An arginine on an exposed loop, with a long side chain ending in a flat, positively charged group, is the most distinctive residue of this site. The target is a bacterial cupin domain-containing protein, and the binder is a helical minibinder of 91 residues. All structures and binding effects here are computed, and none is measured.

Target sequence: MNIFRLQQLTAEQAAGGRRYLEFLRASSLSAGLYVLPVSAIDTQQPHTEDEVYYVVQGRGMVQVASENRAIEPGTTIFVPARVAHRFHTITEELVLLVFFAPAEGSRAAS

Starting binder: NRFRRLARRMLRVIRRLRRRARSPEVRRLLAILAADLRRVAGGEADEEEFRDLLWDLSEVQGIMQAEQDPLAQALARYIVEARREVRRLLQ

Predicted structure:
């Protein structure tokens, strides 16, 4: 049984020093924790998989394609495969759950 | 091995870029990528470390492509190649 608790994930992410911590990978999906400090530059490349973000903590803006929206805890964001997106104007550190379907990178050209 | 040679070239460019980067965030991201590259080039990386490297390569690629600095542009080109190589190694 794979149980993941937010407090443990955030501790692991902080200890590892990376913005992104993948904590679950199956063929049909993967999940990670994405943490962006205040004023961070988010320059993600478009992913080859569909993705859903859930804002656990923080405040800022998200741009998906040409659309910009303010985000806050409780916001869910769908980004279709290969669509450019970035978080920006981060005024409180963002803590995001990210789900990819299928698993992140699995549809990238080999 | 091909990835090891590529990693060495990338590390030289990263070193030069880190010395002149003005943004603390860019300097930190470059340091993280350098650590990833050394870890994977060392030959004992696990699948998770390969995937960490792929994520960090993608993040830095975006920053470098936006820079007008020729050295940043060179690193961005190496990153495209490195992502292909790492994906091949994960297969």
């Amino acid at each position: 049984m794979n149980i993941f608790r937010l407090q443990q994930l955030t501790a692991e992410q902080a200890a590892g020093g990376r913005r992104y911590l993948e904590f679950l990978r199956a063929s049909s999906l993967s999940a990670g924790l994405y943490v962006l400090p205040v004023s961070a530059i988010d320059t993600q490349q478009p992913h080859t998989e569909d993705e859903v973000y859930y804002v656990v903590q923080g405040r800022g803006m998200v741009q998906v394609a040409s659309e910009n929206r303010a985000i806050e805890p409780g916001t869910t964001i769908f980004v279709p495969a290969r669509v450019a997106h970035r978080f920006h104007t981060i005024t409180e550190e963002l803590v995001l759950l990210v789900f990819f379907a299928p698993a992140e990178g699995s549809r990238a050209a080999s | 091995n091909r990835f090891r040679r590529l990693a060495r070239r990338m590390l030289r460019v990263i070193r030069r870029l880190r010395r002149r980067a003005r943004s603390p965030e860019v300097r930190r991201l470059l340091a993280i990528l350098a650590a990833d590259l050394r870890r994977v080039a060392g030959g004992e990386a696990d699948e998770e470390e390969f995937r960490d490297l792929l994520w960090d390569l993608s993040e830095v690629q975006g920053i470098m492509q936006a820079e007008q600095d020729p050295l940043a542009q060179a690193l961005a080109r190496y990153i495209v190649e490195a992502r292909r190589e790492v994906r091949r190694l994960l297969q």

That arginine is the target's Arg18, which starts out in salt bridges with binder residues Asp36, Asp52 and Asp56. The binder's helix 3 supplies most of the interface, with help from helices 2 and 4. Each candidate mutates the incumbent, the best binder so far, and is compared with it.

Candidate 1 is D56E, lengthening a helix 3 aspartate that pairs with target Arg18. According to the prediction, it makes the binder far worse at holding the target. No reliable bound arrangement emerges, and the mutation is dropped. Glutamate keeps the charge, so the likely problem is geometry: an extra methylene may misplace the carboxylate.

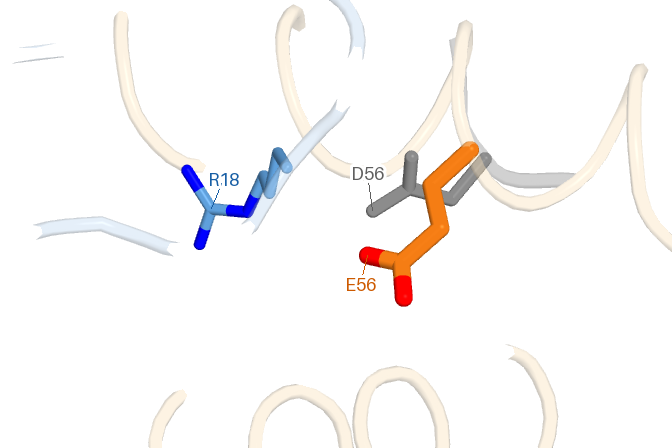
D56E beside target Arg18, with the old side chain gray, the new one orange and the target blue. In every panel, a dashed line is a polar contact in that particular model; the text counts only contacts that most of the models share.

Candidate 2 examines E47Q, at a helix 3 glutamate with no lasting target contact. Predicted binding is essentially unaffected. Glutamine finds no partner either, suggesting that this charge matters little, and the incumbent stays.

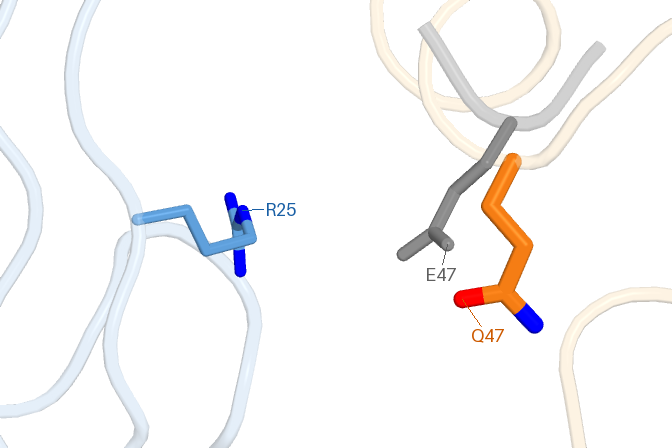
E47Q, shown with target Arg25.

Candidate 3, Q68G, removes a loop side chain that does not engage the target. The modelled complex is about as stable as before. Glycine also stays out of the interface, and it is not adopted.

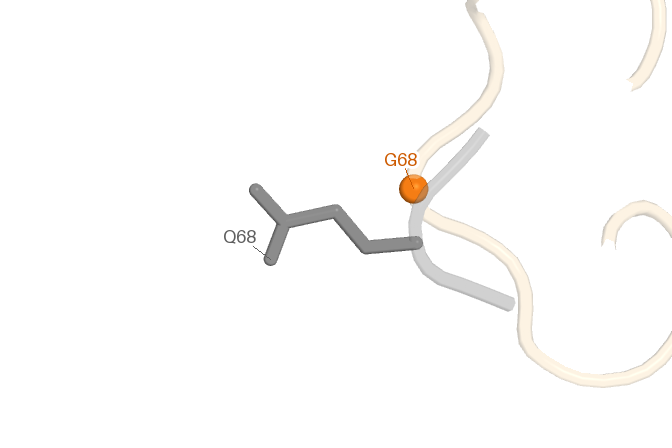
Q68G, with no target residue near enough to draw.

Candidate 4, Q91N, shortens the binder's terminal residue, which grazes target Ser110. Predicted affinity stays near the incumbent's baseline. Asparagine loses that faint contact, which apparently contributes little. The starting design remains the incumbent.

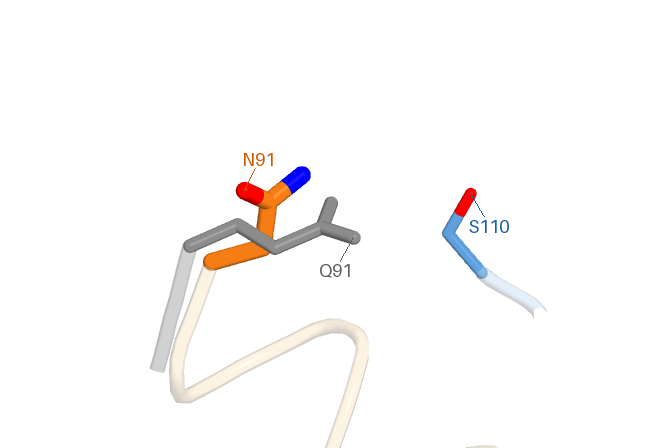
Q91N near target Ser110.

Candidate 5 is R28H+R87H. On helix 2, Arg28 hydrogen-bonds to the backbone of target Gly17, while Arg87 on helix 4 rests against target Ala108. What the pair produces is practically unaltered predicted binding. His28 only brushes Gly17, His87 still meets Ala108, and binder Ile63 gains contact with target Ile41. Small losses and gains may cancel, and neither mutation is kept.

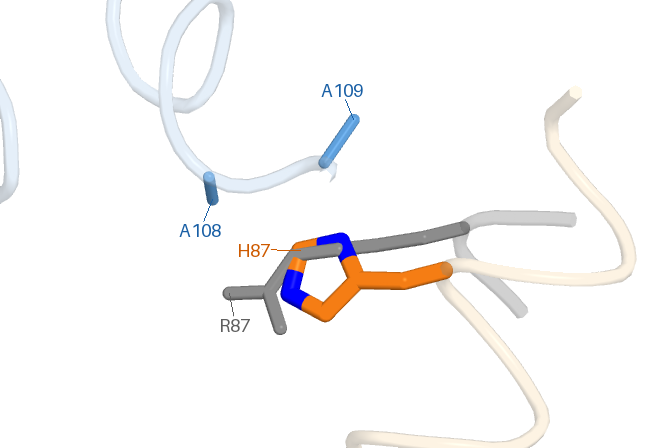
R87H with target Ala108 and Ala109.

Candidate 6, Q61H, replaces a helix 3 glutamine lying against target Gln45. The prediction makes this binder better at holding the target, and it becomes the incumbent. His61 itself has no persistent target contact. Elsewhere, binder Leu29 settles against target Thr43, binder Glu59 trades its salt bridge with target Arg19 for a hydrogen bond to Thr43, and binder Arg28 approaches Arg19. Binder Trp55 loses touch with target Tyr34 and Phe100. The benefit seems indirect, perhaps a better seating around Thr43.

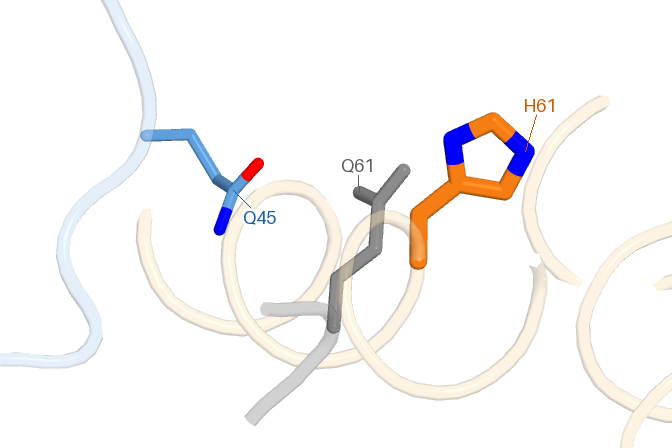
Q61H beside target Gln45.

Candidate 7 examines R51Q+W55M on helix 3. Arg51 leans on target Arg25 despite their like charges, and Trp55 nestles among target Tyr20, His47 and Glu104. Predicted binding is greatly diminished. The binder cannot be placed with confidence, and both mutations are discarded. A flexible methionine plausibly cannot replace the broad indole ring, though R51Q may share the blame.

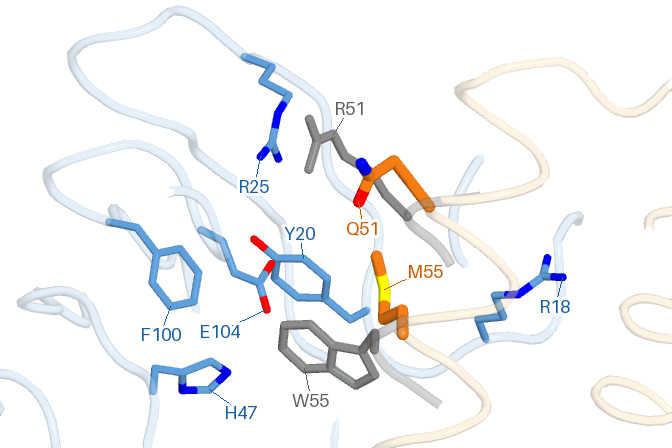
R51Q+W55M among target Arg18, Tyr20, Arg25, His47, Phe100 and Glu104.

Candidate 8, I32V, trims a helix 2 isoleucine that lightly touches target Arg18. The outcome is a destabilized complex in the model, so Ile32 stays. Valine skims target Gly17 and Arg18, binder Leu29 moves from target Thr43 to Arg19, and binder Asp36 loses its bridge to Arg18. Other contacts form, including a backbone hydrogen bond from binder Asp52 to Arg18, so the cause is unclear. The missing methyl group may help position helix 2.

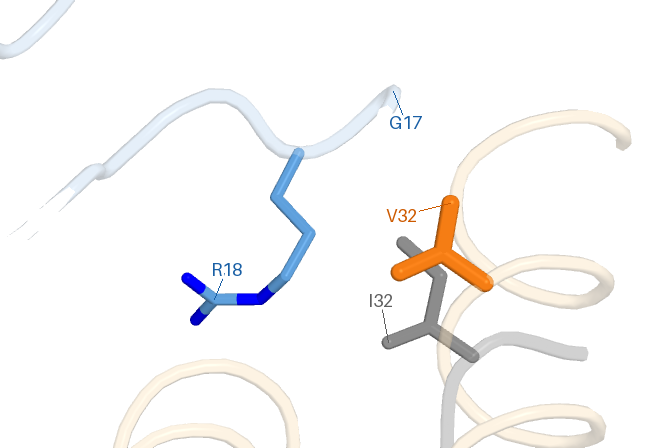
I32V beside target Gly17 and Arg18.

Candidate 9 is D56N+E59P. Asp56 pairs with target Arg18, and Glu59 hydrogen-bonds to target Thr43 and the backbone of Gln44. With the incumbent as the baseline, the pair sharply lowers predicted affinity. It yields no trustworthy complex and is set aside. Either mutation could be responsible: asparagine removes the charge facing Arg18, while proline removes the hydrogen-bonding side chain and tends to distort a helix.

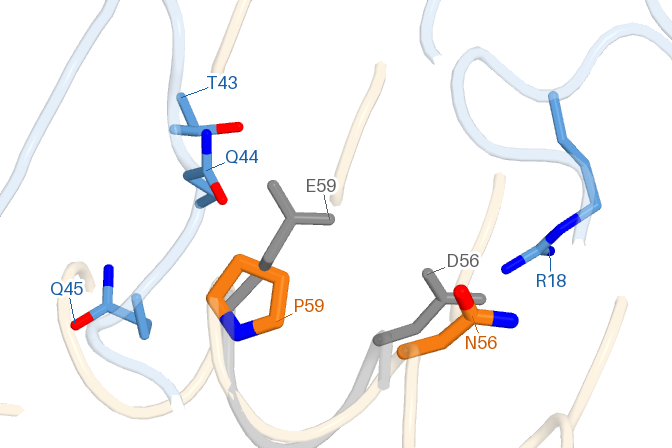
D56N+E59P laid onto the earlier design's pose, with target Arg18, Thr43, Gln44 and Gln45.

Candidate 10 is E48Q+I63V, toward opposite ends of helix 3. Glu48 has no regular target partner, and Ile63 sits against target Thr43. What results is tighter predicted binding, and both mutations join the incumbent. Gln48 just reaches target Glu22, Val63 keeps the Thr43 contact, and binder Trp55 regains target Phe100, although binder Asp36 loses its bridge to target Arg18. Removing a negative charge near Glu22 may relieve repulsion, but neither mutation is tested alone.

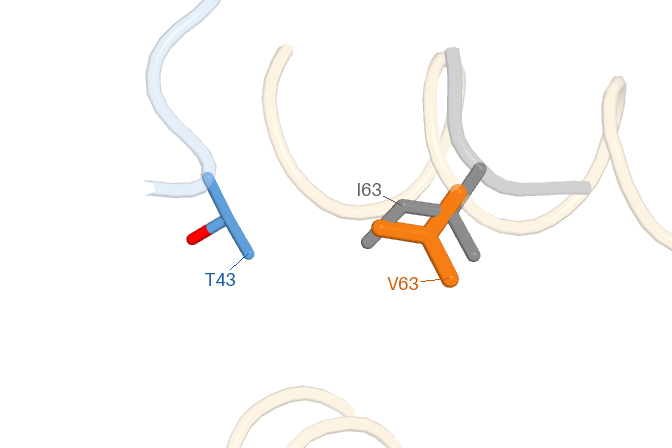
I63V against target Thr43.

Candidate 11 is D52Q+W55V. Asp52 holds target Arg18 through a salt bridge and a backbone hydrogen bond, and Trp55 contacts target Tyr20, His47, Phe100 and Glu104. According to the prediction, the binder becomes much worse at holding the target. No dependable pose remains, and the incumbent stands. Valine is probably too small for the tryptophan's place, and glutamine cannot form a salt bridge, but their costs cannot be separated.

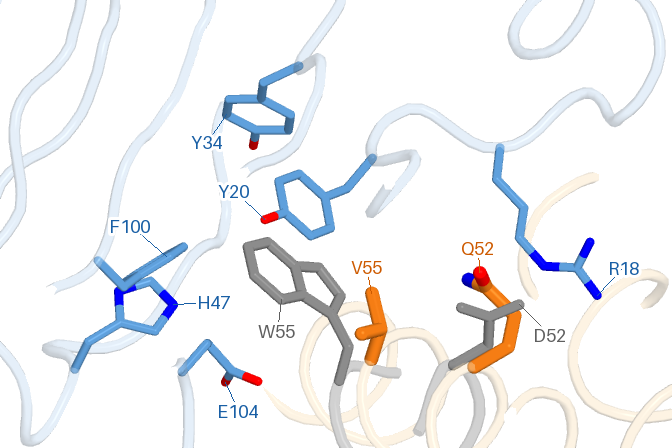
D52Q+W55V with target Arg18, Tyr20, Tyr34, His47, Phe100 and Glu104.

Candidate 12 examines E25S. The binder's Glu25, on helix 2, forms a salt bridge with target Arg19 and lies across target Ile41 and Thr43. Computed binding is severely diminished, and the mutation is rejected. Serine retains only a glancing contact with Ile41, and the return of binder Asp36's bridge to target Arg18 does not compensate. Serine is probably too short to span this patch.

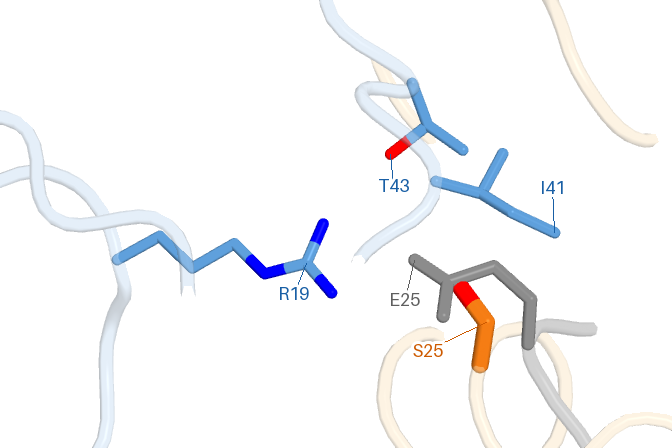
E25S facing target Arg19, Ile41 and Thr43.

Candidate 13, E25P+R83L, changes the same glutamate together with Arg83, a helix 4 residue lacking a stable target contact. The modelled complex is strongly destabilized. No convincing placement is found, and neither mutation is kept. Proline likely sacrifices the glutamate's reach and may disturb helix 2, while the share due to R83L is unknown.

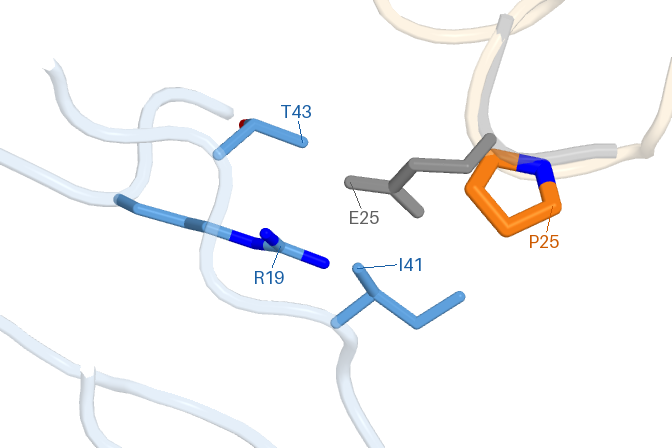
E25P laid onto the earlier design's pose, with target Arg19, Ile41 and Thr43.

Candidate 14 is L29I+R51E. Leu29 touches target Thr43, and Arg51 lies along target Arg25. Predicted affinity falls far below the incumbent's, and the pair is dropped. There is no reliable complex to inspect. A glutamate facing Arg25 looks attractive on charge alone, but target Glu22 and Glu104 are also nearby and could repel it. The branching of isoleucine close to the backbone may also fit poorly.

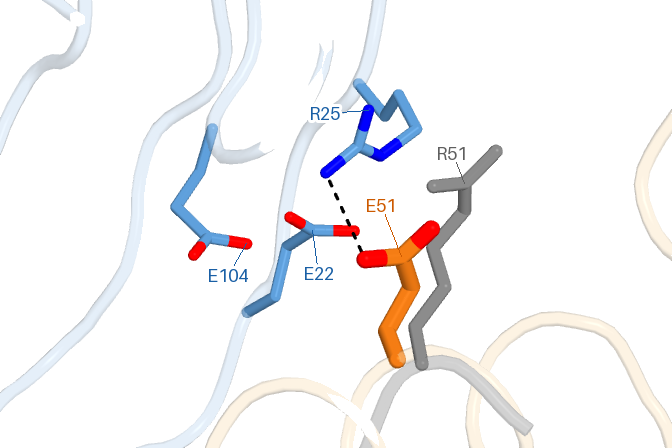
R51E with target Glu22, Arg25 and Glu104.

Candidate 15 is E25S+Q48R. Glu25 engages target Arg19, Ile41 and Thr43, while Gln48 brushes target Glu22. What the pair produces is much weaker predicted binding, so the incumbent stays. Arg48 forms a salt bridge with target Glu12 and a hydrogen bond to the Glu22 backbone, but Ser25 contacts only Ile41. Since E25S alone also fares badly, the new arginine contacts apparently cannot repair that loss.

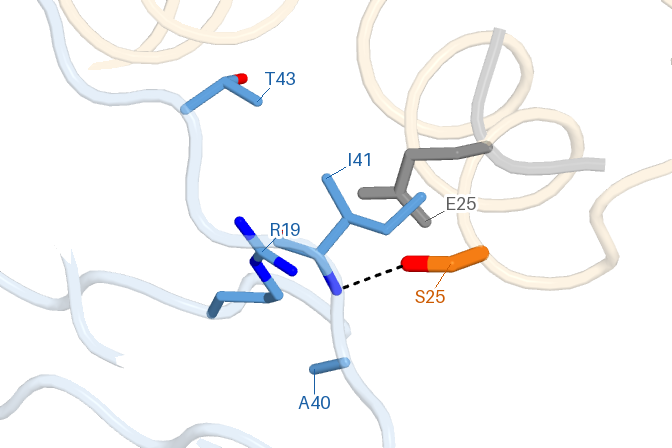
E25S with target Arg19, Ala40, Ile41 and Thr43.

Candidate 16, R83H, alters only the helix 4 arginine that makes no sustained target contact. The prediction has the binder worse at holding the target, and Arg83 is retained. Histidine has no steady partner either, so the contacts do not explain this result.

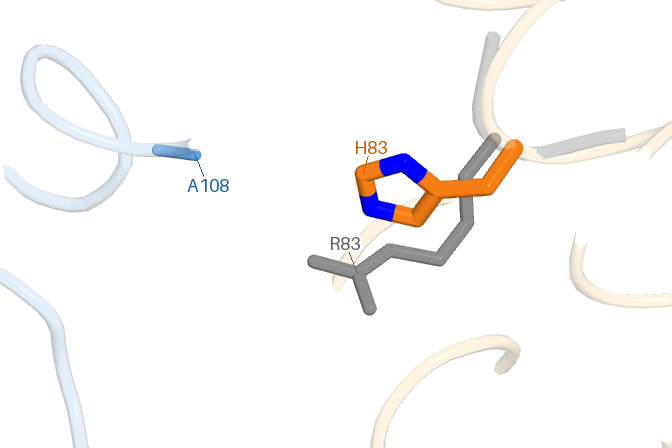
R83H, shown with target Ala108.

Candidate 17 examines E25A+D52N, neutralizing the acids paired with target Arg19 and Arg18, respectively. Predicted binding is heavily diminished, and neither mutation is carried forward. Ala25 touches only target Ile41, and Asn52 stays against Arg18 without the salt bridge or backbone hydrogen bond. The binder shifts, its Arg28 leaving target Arg19 and its Leu29 leaving target Thr43. Lost reach at position 25 and lost charge at position 52 may both contribute.

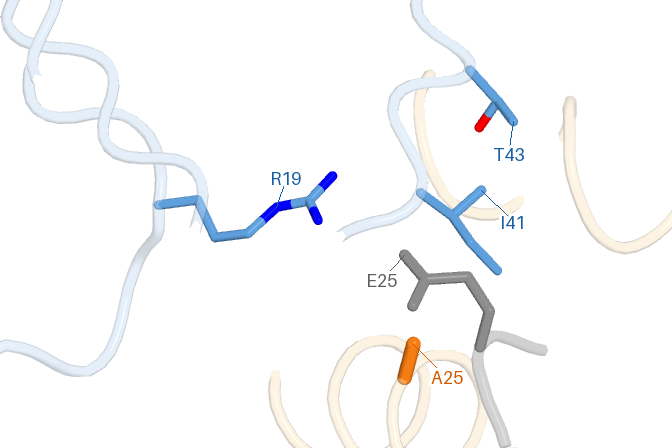
E25A near target Arg19, Ile41 and Thr43.

Candidate 18 is E25H+A35R, both on helix 2. Glu25 spans target Arg19, Ile41 and Thr43, whereas Ala35 has no consistent contact. The outcome is a more stable modelled complex, which becomes the incumbent. His25 gives up the salt bridge but rests on Ile41 and hydrogen-bonds to Thr43. Arg35 hydrogen-bonds to the backbone of target Gly16, despite lying near the like-charged target Arg18. Binder Gln48 closes onto target Glu22, while binder Leu29 leaves Thr43. Histidine may supply reach that serine and alanine lack, or Arg35 may outweigh a loss at position 25.

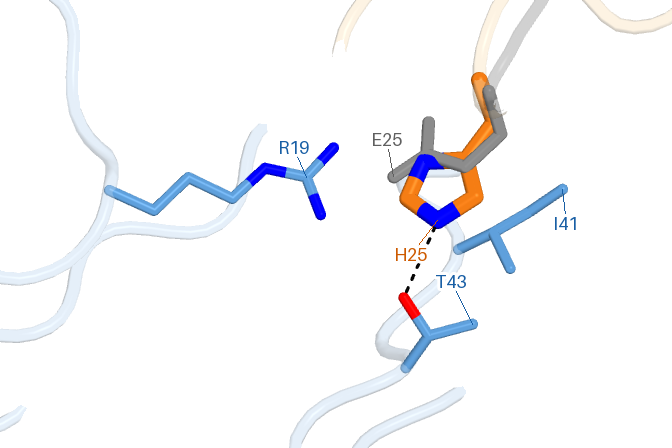
E25H with target Arg19, Ile41 and Thr43.

Candidate 19 is R35N+G62T. Arg35 bonds to the backbone of target Gly16, and Gly62 on helix 3 grazes target Gln45. Against the incumbent, the pair greatly lowers predicted affinity. No credible complex emerges, and both mutations are dropped. Asparagine may be too short to reach Gly16, and threonine may crowd the target where glycine allows a close approach.

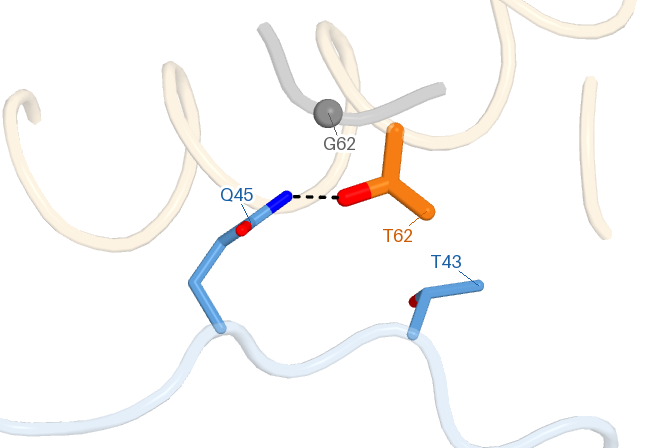
G62T beside target Thr43 and Gln45.

The best design overall is candidate 18, which carries E25H+A35R+E48Q+Q61H+I63V. It is predicted to bind far better than the starting design, and its interface is modelled with confidence.

Final binder: NRFRRLARRMLRVIRRLRRRARSPHVRRLLAILARDLRRVAGGEADEQEFRDLLWDLSEVHGVMQAEQDPLAQALARYIVEARREVRRLLQ

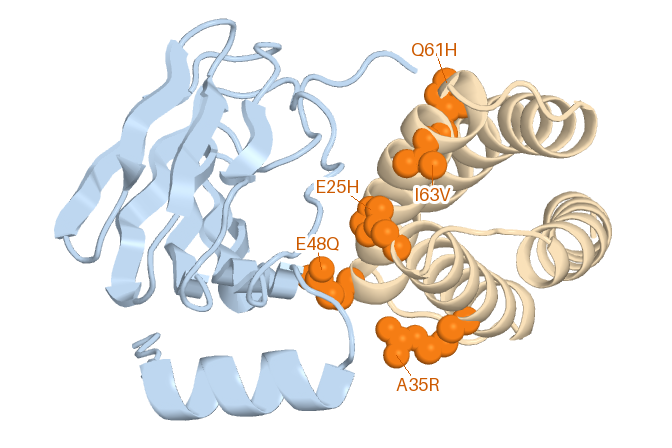
The whole final complex, with the target pale blue, the binder pale orange and the side chains that differ from the start as orange spheres.

The predictions favor a binder whose helix 3 offers aspartates at positions 52 and 56 to target Arg18, and a tryptophan at 55 to target Tyr20, His47, Phe100 and Glu104. Length appears to matter at 56, where even glutamate fares badly, while the evidence for 52 and 55 comes from paired mutations. Along the target loop from Ile41 to Gln45, the favored binder has a sizeable polar residue at 25, a hydrogen-bonding glutamate at 59, small residues at 58 and 62, and an aliphatic side chain at 63. It also keeps Ile32, Arg51 and Arg83, and gains from His61, from Gln48 together with Val63, and from His25 together with Arg35.

The predictions argue against shrinking binder positions 25, 32 or 55. With less certainty, because these mutations come in pairs, they also disfavor neutralizing Asp52 or Asp56, reversing the charge at 51, adding bulk at 62, and putting proline into the interface helices.